A tryptophan displayed on a loop is the most distinctive feature of this site, which belongs to a phosphotransferase from Bacillales. The binder is a 63-residue minibinder.

Target sequence: MISFFTKLNIQYLAGFVLALQQVDPTEGPLGRGIPLAQRDKDFRYWLARFNGDSAVSAVWESALSAPTWNGLPVWHHGDLDVRNWLVRDKRISGVIDWETMGIGDPACDVMVAWKLHSPEARDVFLDAIRTDDVILARARGRVVSQAVAILTYYTPQNNPILYNEAKSWLDLVLVQK

Starting binder sequence: MTEEELEEAVEAVRKWREKYGKDQKALYDYIAAILPGAPNPKDYIEVYKELVKRGLMPKKRRF

Structure prediction before any mutation:
Amino acid sequence: MISFFTKLNIQYLAGFVLALQQVDPTEGPLGRGIPLAQRDKDFRYWLARFNGDSAVSAVWESALSAPTWNGLPVWHHGDLDVRNWLVRDKRISGVIDWETMGIGDPACDVMVAWKLHSPEARDVFLDAIRTDDVILARARGRVVSQAVAILTYYTPQNNPILYNEAKSWLDLVLVQK
Amino acid sequence: MTEEELEEAVEAVRKWREKYGKDQKALYDYIAAILPGAPNPKDYIEVYKELVKRGLMPKKRRF
Repeated sequence: MISFFTKLNIQYLAGFVLALQQVDPTEGPLGRGIPLAQRDKDFRYWLARFNGDSAVSAVWESALSAPTWNGLPVWHHGDLDVRNWLVRDKRISGVIDWETMGIGDPACDVMVAWKLHSPEARDVFLDAIRTDDVILARARGRVVSQAVAILTYYTPQNNPILYNEAKSWLDLVLVQK
Repeated sequence: MTEEELEEAVEAVRKWREKYGKDQKALYDYIAAILPGAPNPKDYIEVYKELVKRGLMPKKRRF
């Protein structure tokens, strides 16, 4: 995956997220970017079964305590990660798997920052997107929620690719200050 | 996206649906595959909205 995480591709990805967020949200559909409070029961179900680092609870509680998004809902893809990018000539040439798209919390697509496999790539993305700490707190909560569910539901044997991806996301988000 | 490009995309989706049915996940991926050049996210949303308007794609539940 090193060829997919060039500075140029990461800056393209940030531009893609920002451009999507500028599209008129009028009458947009429900997507993955619903308020985190609506996911709390599901998160606690998975957390009760999760055999990993207890620090995930602190990240989730911080995200729930952060102010909710009070601006206009924004468009999001909802499932940005390396598995959903097409690459040609070492450049991102397309994005697939739009079925979780919709309007909602801008933190929804910002969570991809922790799916770029390194702190260096994360920092390039976050520098380019130039978001605030409140959105970041909610984005970290979204990453933790998704990773805990995947790591609890799947095993390294039945879905090694997704399991290993979720493990890398969690490792990266838990070292974030 | 130009009106001509939008009409071409809509027609391509109409033909795809007639031949391959209405698998909703495959339709999302097909739309992403037919957009010109590196996809502009605005273009994807414009095609999605027009397809819903014409009854070629189910309306997702509103926010």

That tryptophan is the target's Trp98. Around it lie acidic Asp97 and Glu99, then Met101. To one side, a greasy patch is formed by Phe16, Ala19 and Leu20 with Val23 and Trp75; to the other runs a loop from Glu27 to Ile34. In the starting design, binder residues Tyr28 and Tyr44 pack on Trp98, Pro41 and Ile45 cover the greasy patch, Lys25 pairs with Asp97 and Glu99, and Arg62 pairs with Glu27. Structures and binding outcomes here are all computational estimates, and only experiments could confirm them. Each variant is compared with the template, the best design so far.

### Variant 1: positions 33 and 62

The replacements are alanine 33 to lysine, on helix 2, and arginine 62 to tyrosine, in the C-terminal loop. The variant ranks level with the template, which is retained. Lys33 only grazes the target's Leu86. At position 62, the salt bridge to Glu27 gives way to packing on Leu30; one plausible reading is that the lost charge pairing and the new apolar contact offset each other.

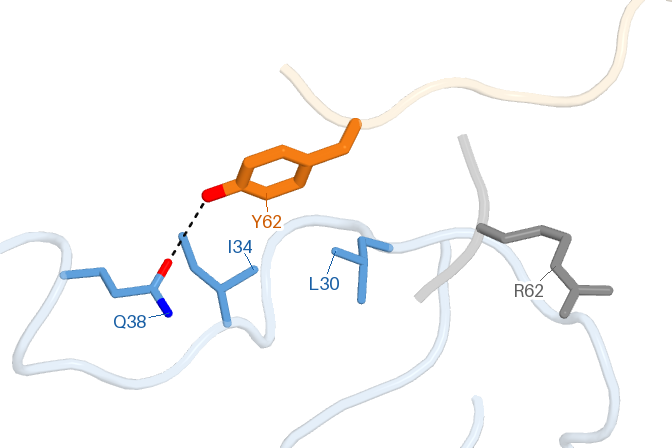
Arginine 62 to tyrosine beside the target's Leu30 and Ile34, with the old side chain gray, the new one orange and target residues blue. Each close-up shows one of several predicted models, with close polar atoms joined by dashes; the text goes by what most predictions agree on, which may be fewer bonds.

### Variant 2: positions 42 and 63

Lysine 42 to tyrosine, on helix 3, is combined with phenylalanine 63 to threonine, at the C-terminus. This is a poorer predicted binder, and the template stays. Tyr42 keeps the lysine's packing on Val23 and adds Ala19, whereas Thr63 loses the phenylalanine's contact with Leu30. The smaller, more polar threonine may contribute to the decline, but the pair is not separated.

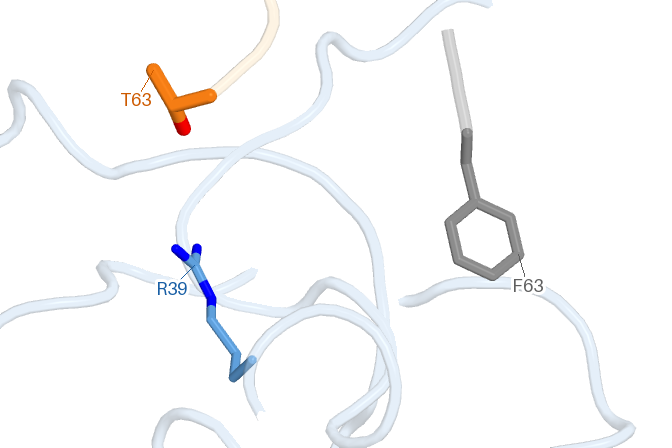
Phenylalanine 63 to threonine, with the target's Arg39 drawn.

### Variant 3: positions 25 and 62

Here lysine 25 becomes arginine, on helix 2, and arginine 62 becomes glutamine. No real change in predicted binding follows, so the template is kept. Arg25 preserves the salt bridges to Asp97 and Glu99, as expected when one positive charge replaces another. Gln62 gives up the pairing with Glu27 and rests on Leu30 instead.

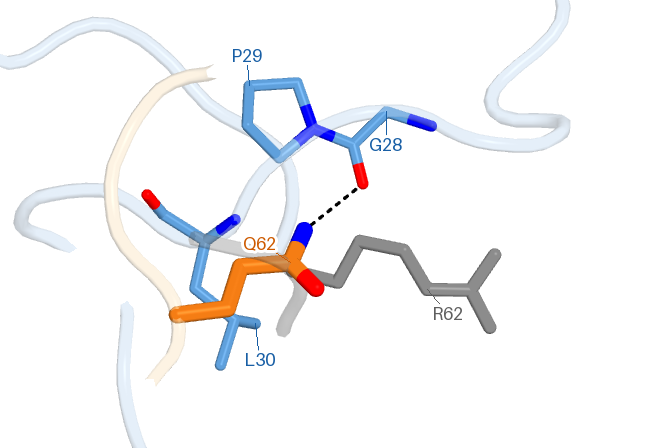
Arginine 62 to glutamine near the target's Gly28, Pro29 and Leu30.

### Variant 4: positions 44 and 62

The replacements are tyrosine 44 to phenylalanine, on helix 3, and arginine 62 to tryptophan. The variant outperforms the template in silico and becomes the new template. Phe44 keeps the tyrosine's packing on Trp98 and Met101. Trp62 trades the Glu27 salt bridge for packing on Leu30, Gly31, Arg32, Ile34 and Thr100, plus a hydrogen bond to the backbone of Gly31. Its large aromatic surface probably helps, though the share owed to Phe44 is unknown.

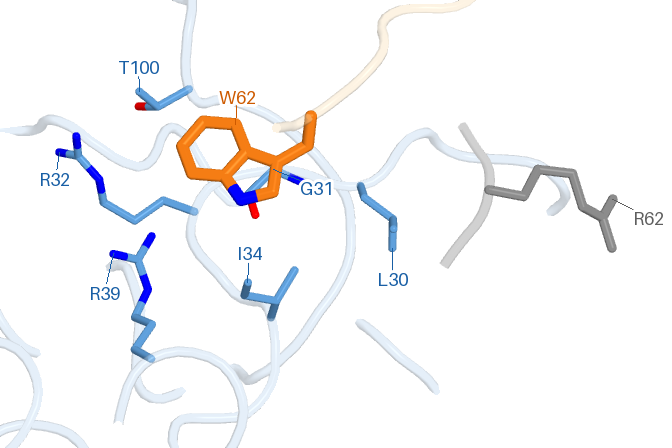
Arginine 62 to tryptophan against the target's Leu30, Gly31, Arg32, Ile34 and Thr100.

### Variant 5: positions 16 and 28

Tryptophan 16 to tyrosine, on helix 1, accompanies tyrosine 28 to phenylalanine, on helix 2. Predicted to strengthen binding, this variant replaces the template. Residue 16 has no steady target contact before or after. Phe28 retains the tyrosine's packing on Glu99 and Met101 and also packs on Trp98, a contact the previous template lacks. A less polar ring plausibly suits this aromatic neighbor, but the contribution of position 16 remains open.

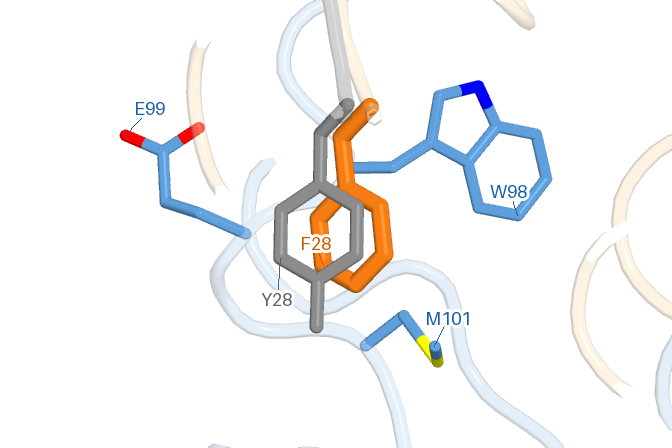
Tyrosine 28 to phenylalanine beside the target's Trp98, Glu99 and Met101.

### Variant 6: positions 28 and 48

Phenylalanine 28 returns to tyrosine, and tyrosine 48, on helix 3, becomes asparagine. The variant is expected to be a far weaker binder; the template stands. Tyr28 still packs on Trp98, Glu99 and Met101. Asn48, however, abandons Pro29 and Trp75 and only brushes Met101. Losing a large aromatic side chain there is the likelier cause, although the binder's Lys49 and Lys59 also lose contacts.

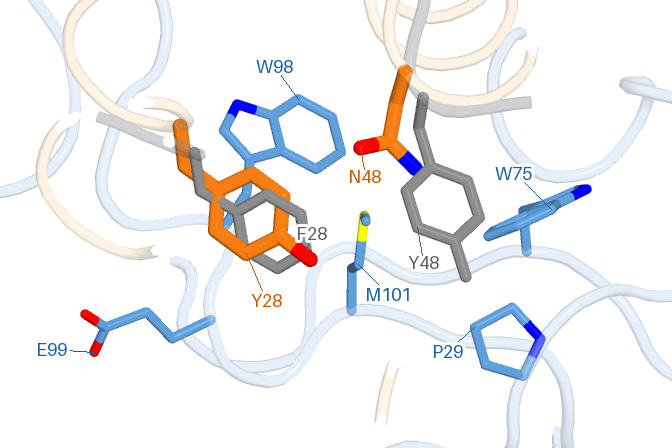
Phenylalanine 28 to tyrosine and tyrosine 48 to asparagine, with the target's Pro29, Trp75, Trp98, Glu99 and Met101.

### Variant 7: positions 38 and 39

In the loop before helix 3, alanine 38 becomes glutamine and proline 39 becomes alanine. Predicted binding is essentially unchanged, and the template is not replaced. Gln38 gains a backbone-to-backbone hydrogen bond with the target's Ser93 and packs on it, while Ala39 loses most of the proline's packing on Tyr12. These small gains and losses may simply balance.

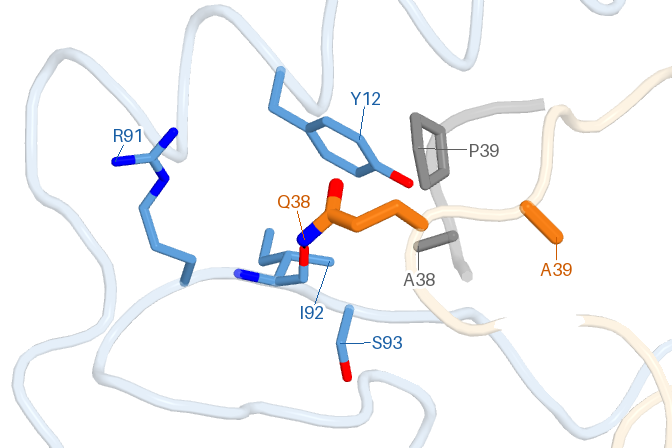
Alanine 38 to glutamine and proline 39 to alanine near the target's Tyr12, Ile92 and Ser93.

### Variant 8: positions 42 and 59

Lysine 42 to phenylalanine is paired with lysine 59 to alanine, in the C-terminal loop. It ranks worse, leaving the template in place. Phe42 holds on to Val23 and adds Ala19. Ala59 loses both the lysine's hydrogen bond to the backbone of Glu27 and its packing on Pro29, a plausible source of the decline, since alanine's short side chain can supply neither. Position 42 may still share the blame.

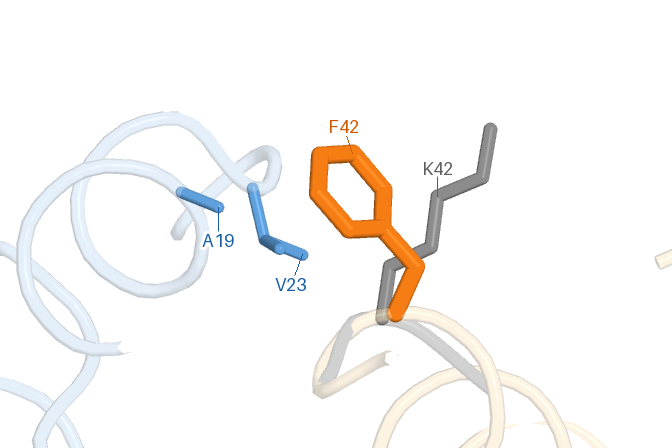
Lysine 42 to phenylalanine beside the target's Ala19 and Val23.

### Variant 9: positions 41 and 45

Two helix 3 residues change: proline 41 to leucine and isoleucine 45 to tryptophan. The variant ranks far worse, so the template remains. In the template, Pro41 packs on Phe16, Ala19 and Leu20, and Ile45 on Leu20, Val23 and Trp75. The predicted placement of the variant is too uncertain for its new contacts to be read, so they cannot explain the result.

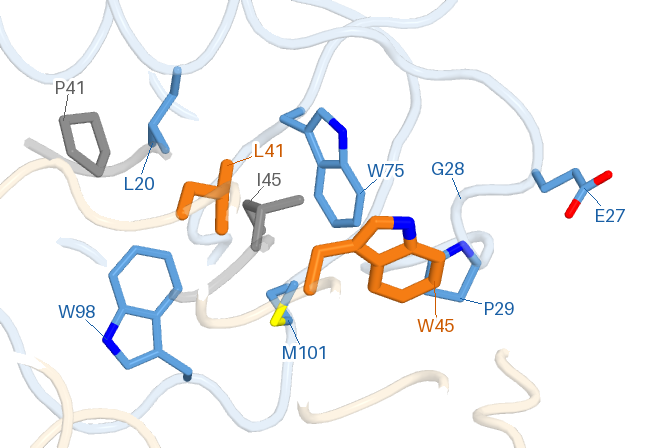
Proline 41 to leucine and isoleucine 45 to tryptophan, with the target's Leu20, Trp75, Trp98 and Met101 among the residues drawn.

### Variant 10: positions 25 and 41

Lysine 25 to asparagine is tested with proline 41 to leucine. Binding is predicted to weaken greatly, and the template is unchanged. Asn25 replaces the lysine's salt bridge to Asp97 with a hydrogen bond and no longer packs on Glu99. Leu41 keeps the proline's contacts with Phe16, Ala19 and Leu20. The contacts do not clearly account for so large a drop.

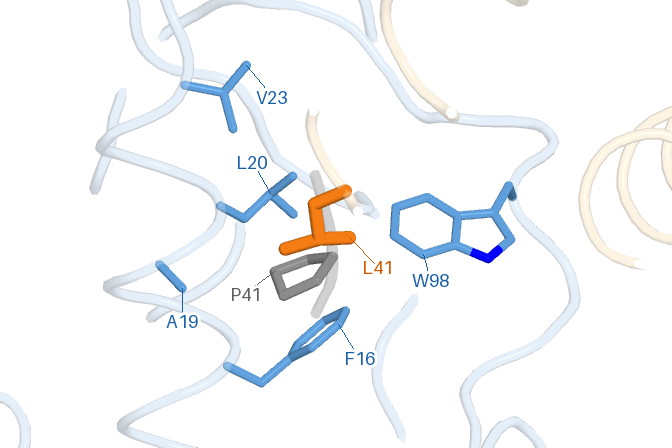
Proline 41 to leucine against the target's Phe16, Ala19 and Leu20.

### Variant 11: positions 36 and 55

Proline 36 to glycine, in the loop after helix 2, is joined by glycine 55 to lysine, in a later loop. This is a better predicted binder and the new template. Gly36 only skims Leu86, Ser93 and Gly94, and Lys55 touches nothing steadily. Nearby, the binder's Gly37 gains a backbone-to-backbone hydrogen bond with Val95. Glycine's greater flexibility may permit this, even as Lys25 loses its salt bridge to Asp97; the effect of Lys55 is unresolved.

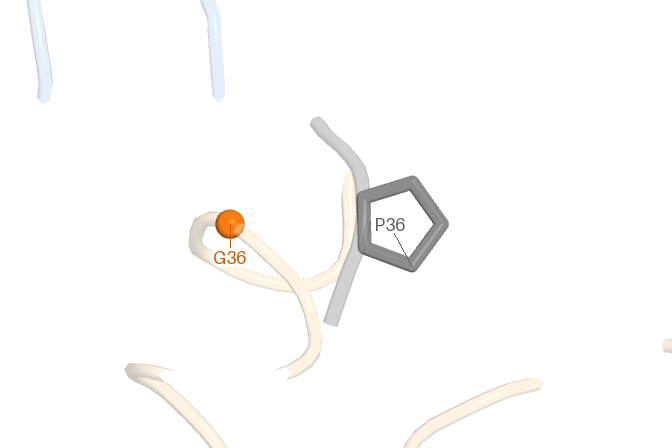
Proline 36 to glycine, with no target residue close enough to be drawn.

### Variant 12: positions 41 and 63

Proline 41 becomes phenylalanine and phenylalanine 63 becomes glutamine. The variant underperforms the template by a wide margin in silico and is not adopted. Pro41 covers Phe16, Ala19 and Leu20 in the template, whereas residue 63 has no steady contact. The variant's modelled position is again too unsure to interpret, leaving the cause open.

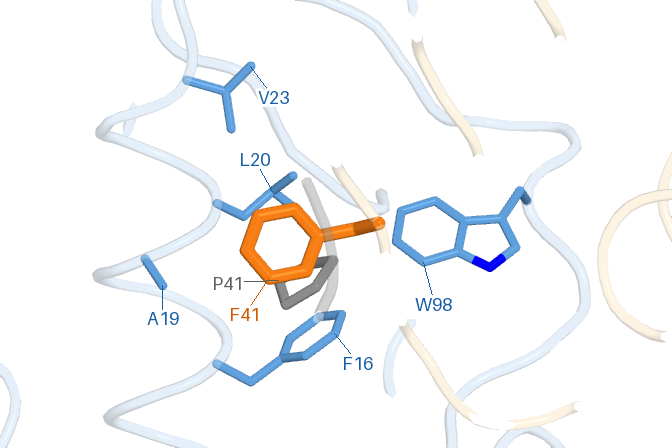
Proline 41 to phenylalanine near the target's Phe16, Ala19 and Leu20.

### Variant 13: positions 28 and 38

The replacements are phenylalanine 28 to isoleucine and alanine 38 to lysine. Much weaker binding is predicted, and the template holds. Ile28 still packs on Trp98 but loses Glu99 and Met101, plausibly because it is smaller and lacks an aromatic ring. Lys38 merely grazes Ser93, and the hydrogen bond between the binder's Gly37 and Val95 disappears, so position 38 may also matter.

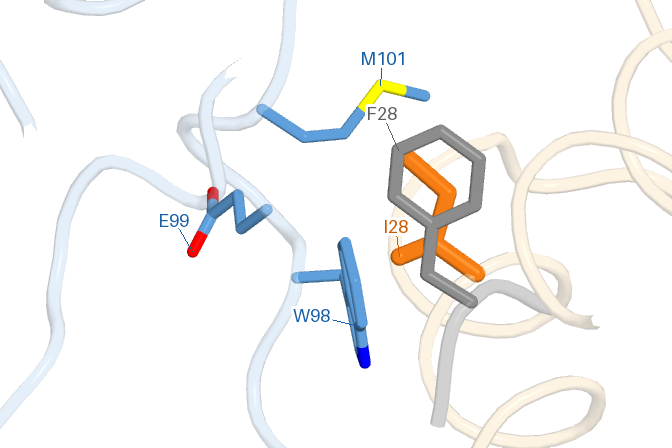
Phenylalanine 28 to isoleucine beside the target's Trp98, Glu99 and Met101.

### Variant 14: positions 42 and 62

Lysine 42 to phenylalanine is combined with tryptophan 62 to histidine. The variant ranks far worse than the template, which is kept. Phe42 packs on Ala19 as well as Val23, but His62 retains only Leu30 and Ile34, losing Gly31, Arg32 and Thr100. The smaller ring probably covers less of the loop, though the two replacements are not separated.

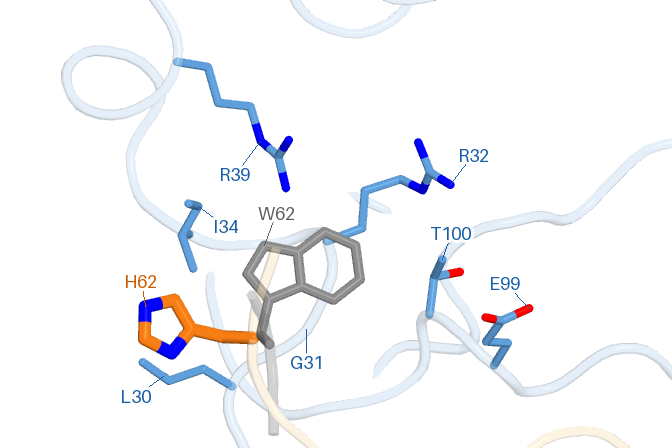
Tryptophan 62 to histidine against the target's Leu30, Gly31, Arg32, Ile34 and Thr100.

### Variant 15: positions 28 and 62

Phenylalanine 28 to tyrosine is tried with tryptophan 62 to arginine. It is expected to be a weaker binder, and the template survives. Tyr28 loses Trp98 while keeping Glu99 and Met101; Arg62 keeps only Leu30. Lys25 regains its salt bridge to Asp97, which evidently does not compensate. Reduced aromatic packing is a reasonable explanation.

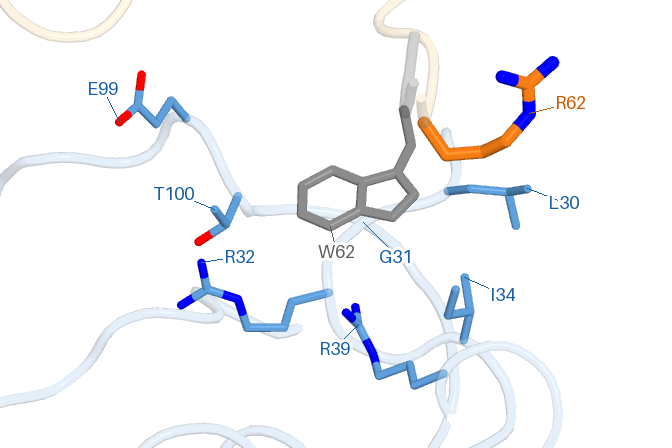
Tryptophan 62 to arginine near the target's Leu30, Gly31, Arg32, Ile34 and Thr100.

### Variant 16: positions 48 and 49

On helix 3, tyrosine 48 and lysine 49 both become phenylalanine. Predicted binding weakens severely, and the template is retained. Phe48 keeps Pro29 and Met101 but loses Trp75. Phe49 packs on Glu27 and Trp75, yet cannot make the lysine's hydrogen bond to the backbone of Asp24. That lost polar contact may contribute, as may the binder's Lys60 losing several contacts.

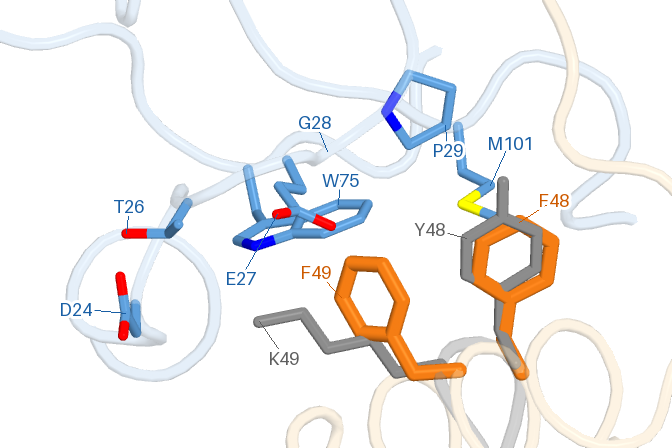
Tyrosine 48 and lysine 49 to phenylalanine, with the target's Asp24, Glu27, Pro29, Trp75 and Met101 among the residues drawn.

### The final design and what the target wants

The best design overall is the template set by variant 11, which ranks far better than the starting design.

Final binder sequence: MTEEELEEAVEAVRKYREKYGKDQKALFDYIAAILGGAPNPKDFIEVYKELVKRKLMPKKRWF

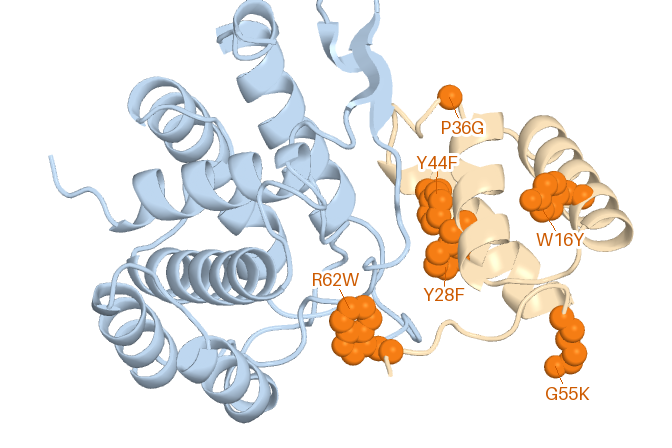
The whole final complex, with the target pale blue, the binder pale orange and the side chains that differ from the start shown as orange spheres.

The predictions favor aromatic side chains around Trp98 and Met101: phenylalanine at binder positions 28 and 44, with tyrosine at 48. At position 62, tryptophan spreads across Leu30 to Ile34 and Thr100; tyrosine and glutamine bring no gain over the original arginine, and retreating from tryptophan to histidine or arginine accompanies weaker predicted binding.

Against Phe16, Ala19 and Leu20, proline 41 is best left alone, since every variant replacing it ranks far worse, always alongside another change. Isoleucine 45 fills the neighboring greasy pocket, but its one replacement is confounded. Lysine suits positions 49, 59 and 60, where it reaches backbone on Asp24, Glu27 and the loops around Leu30 and Glu99. Lysine 42 also seems worth keeping: aromatic replacements gain contact with Ala19 but never rank better. Glycine 36 appears compatible with the backbone pairing at Val95.

What to avoid, on these predictions, is shrinking the aromatic contacts, disturbing proline 41, or trading the backbone-reaching lysines for apolar side chains. Because replacements come in pairs, these remain leanings, not isolated effects.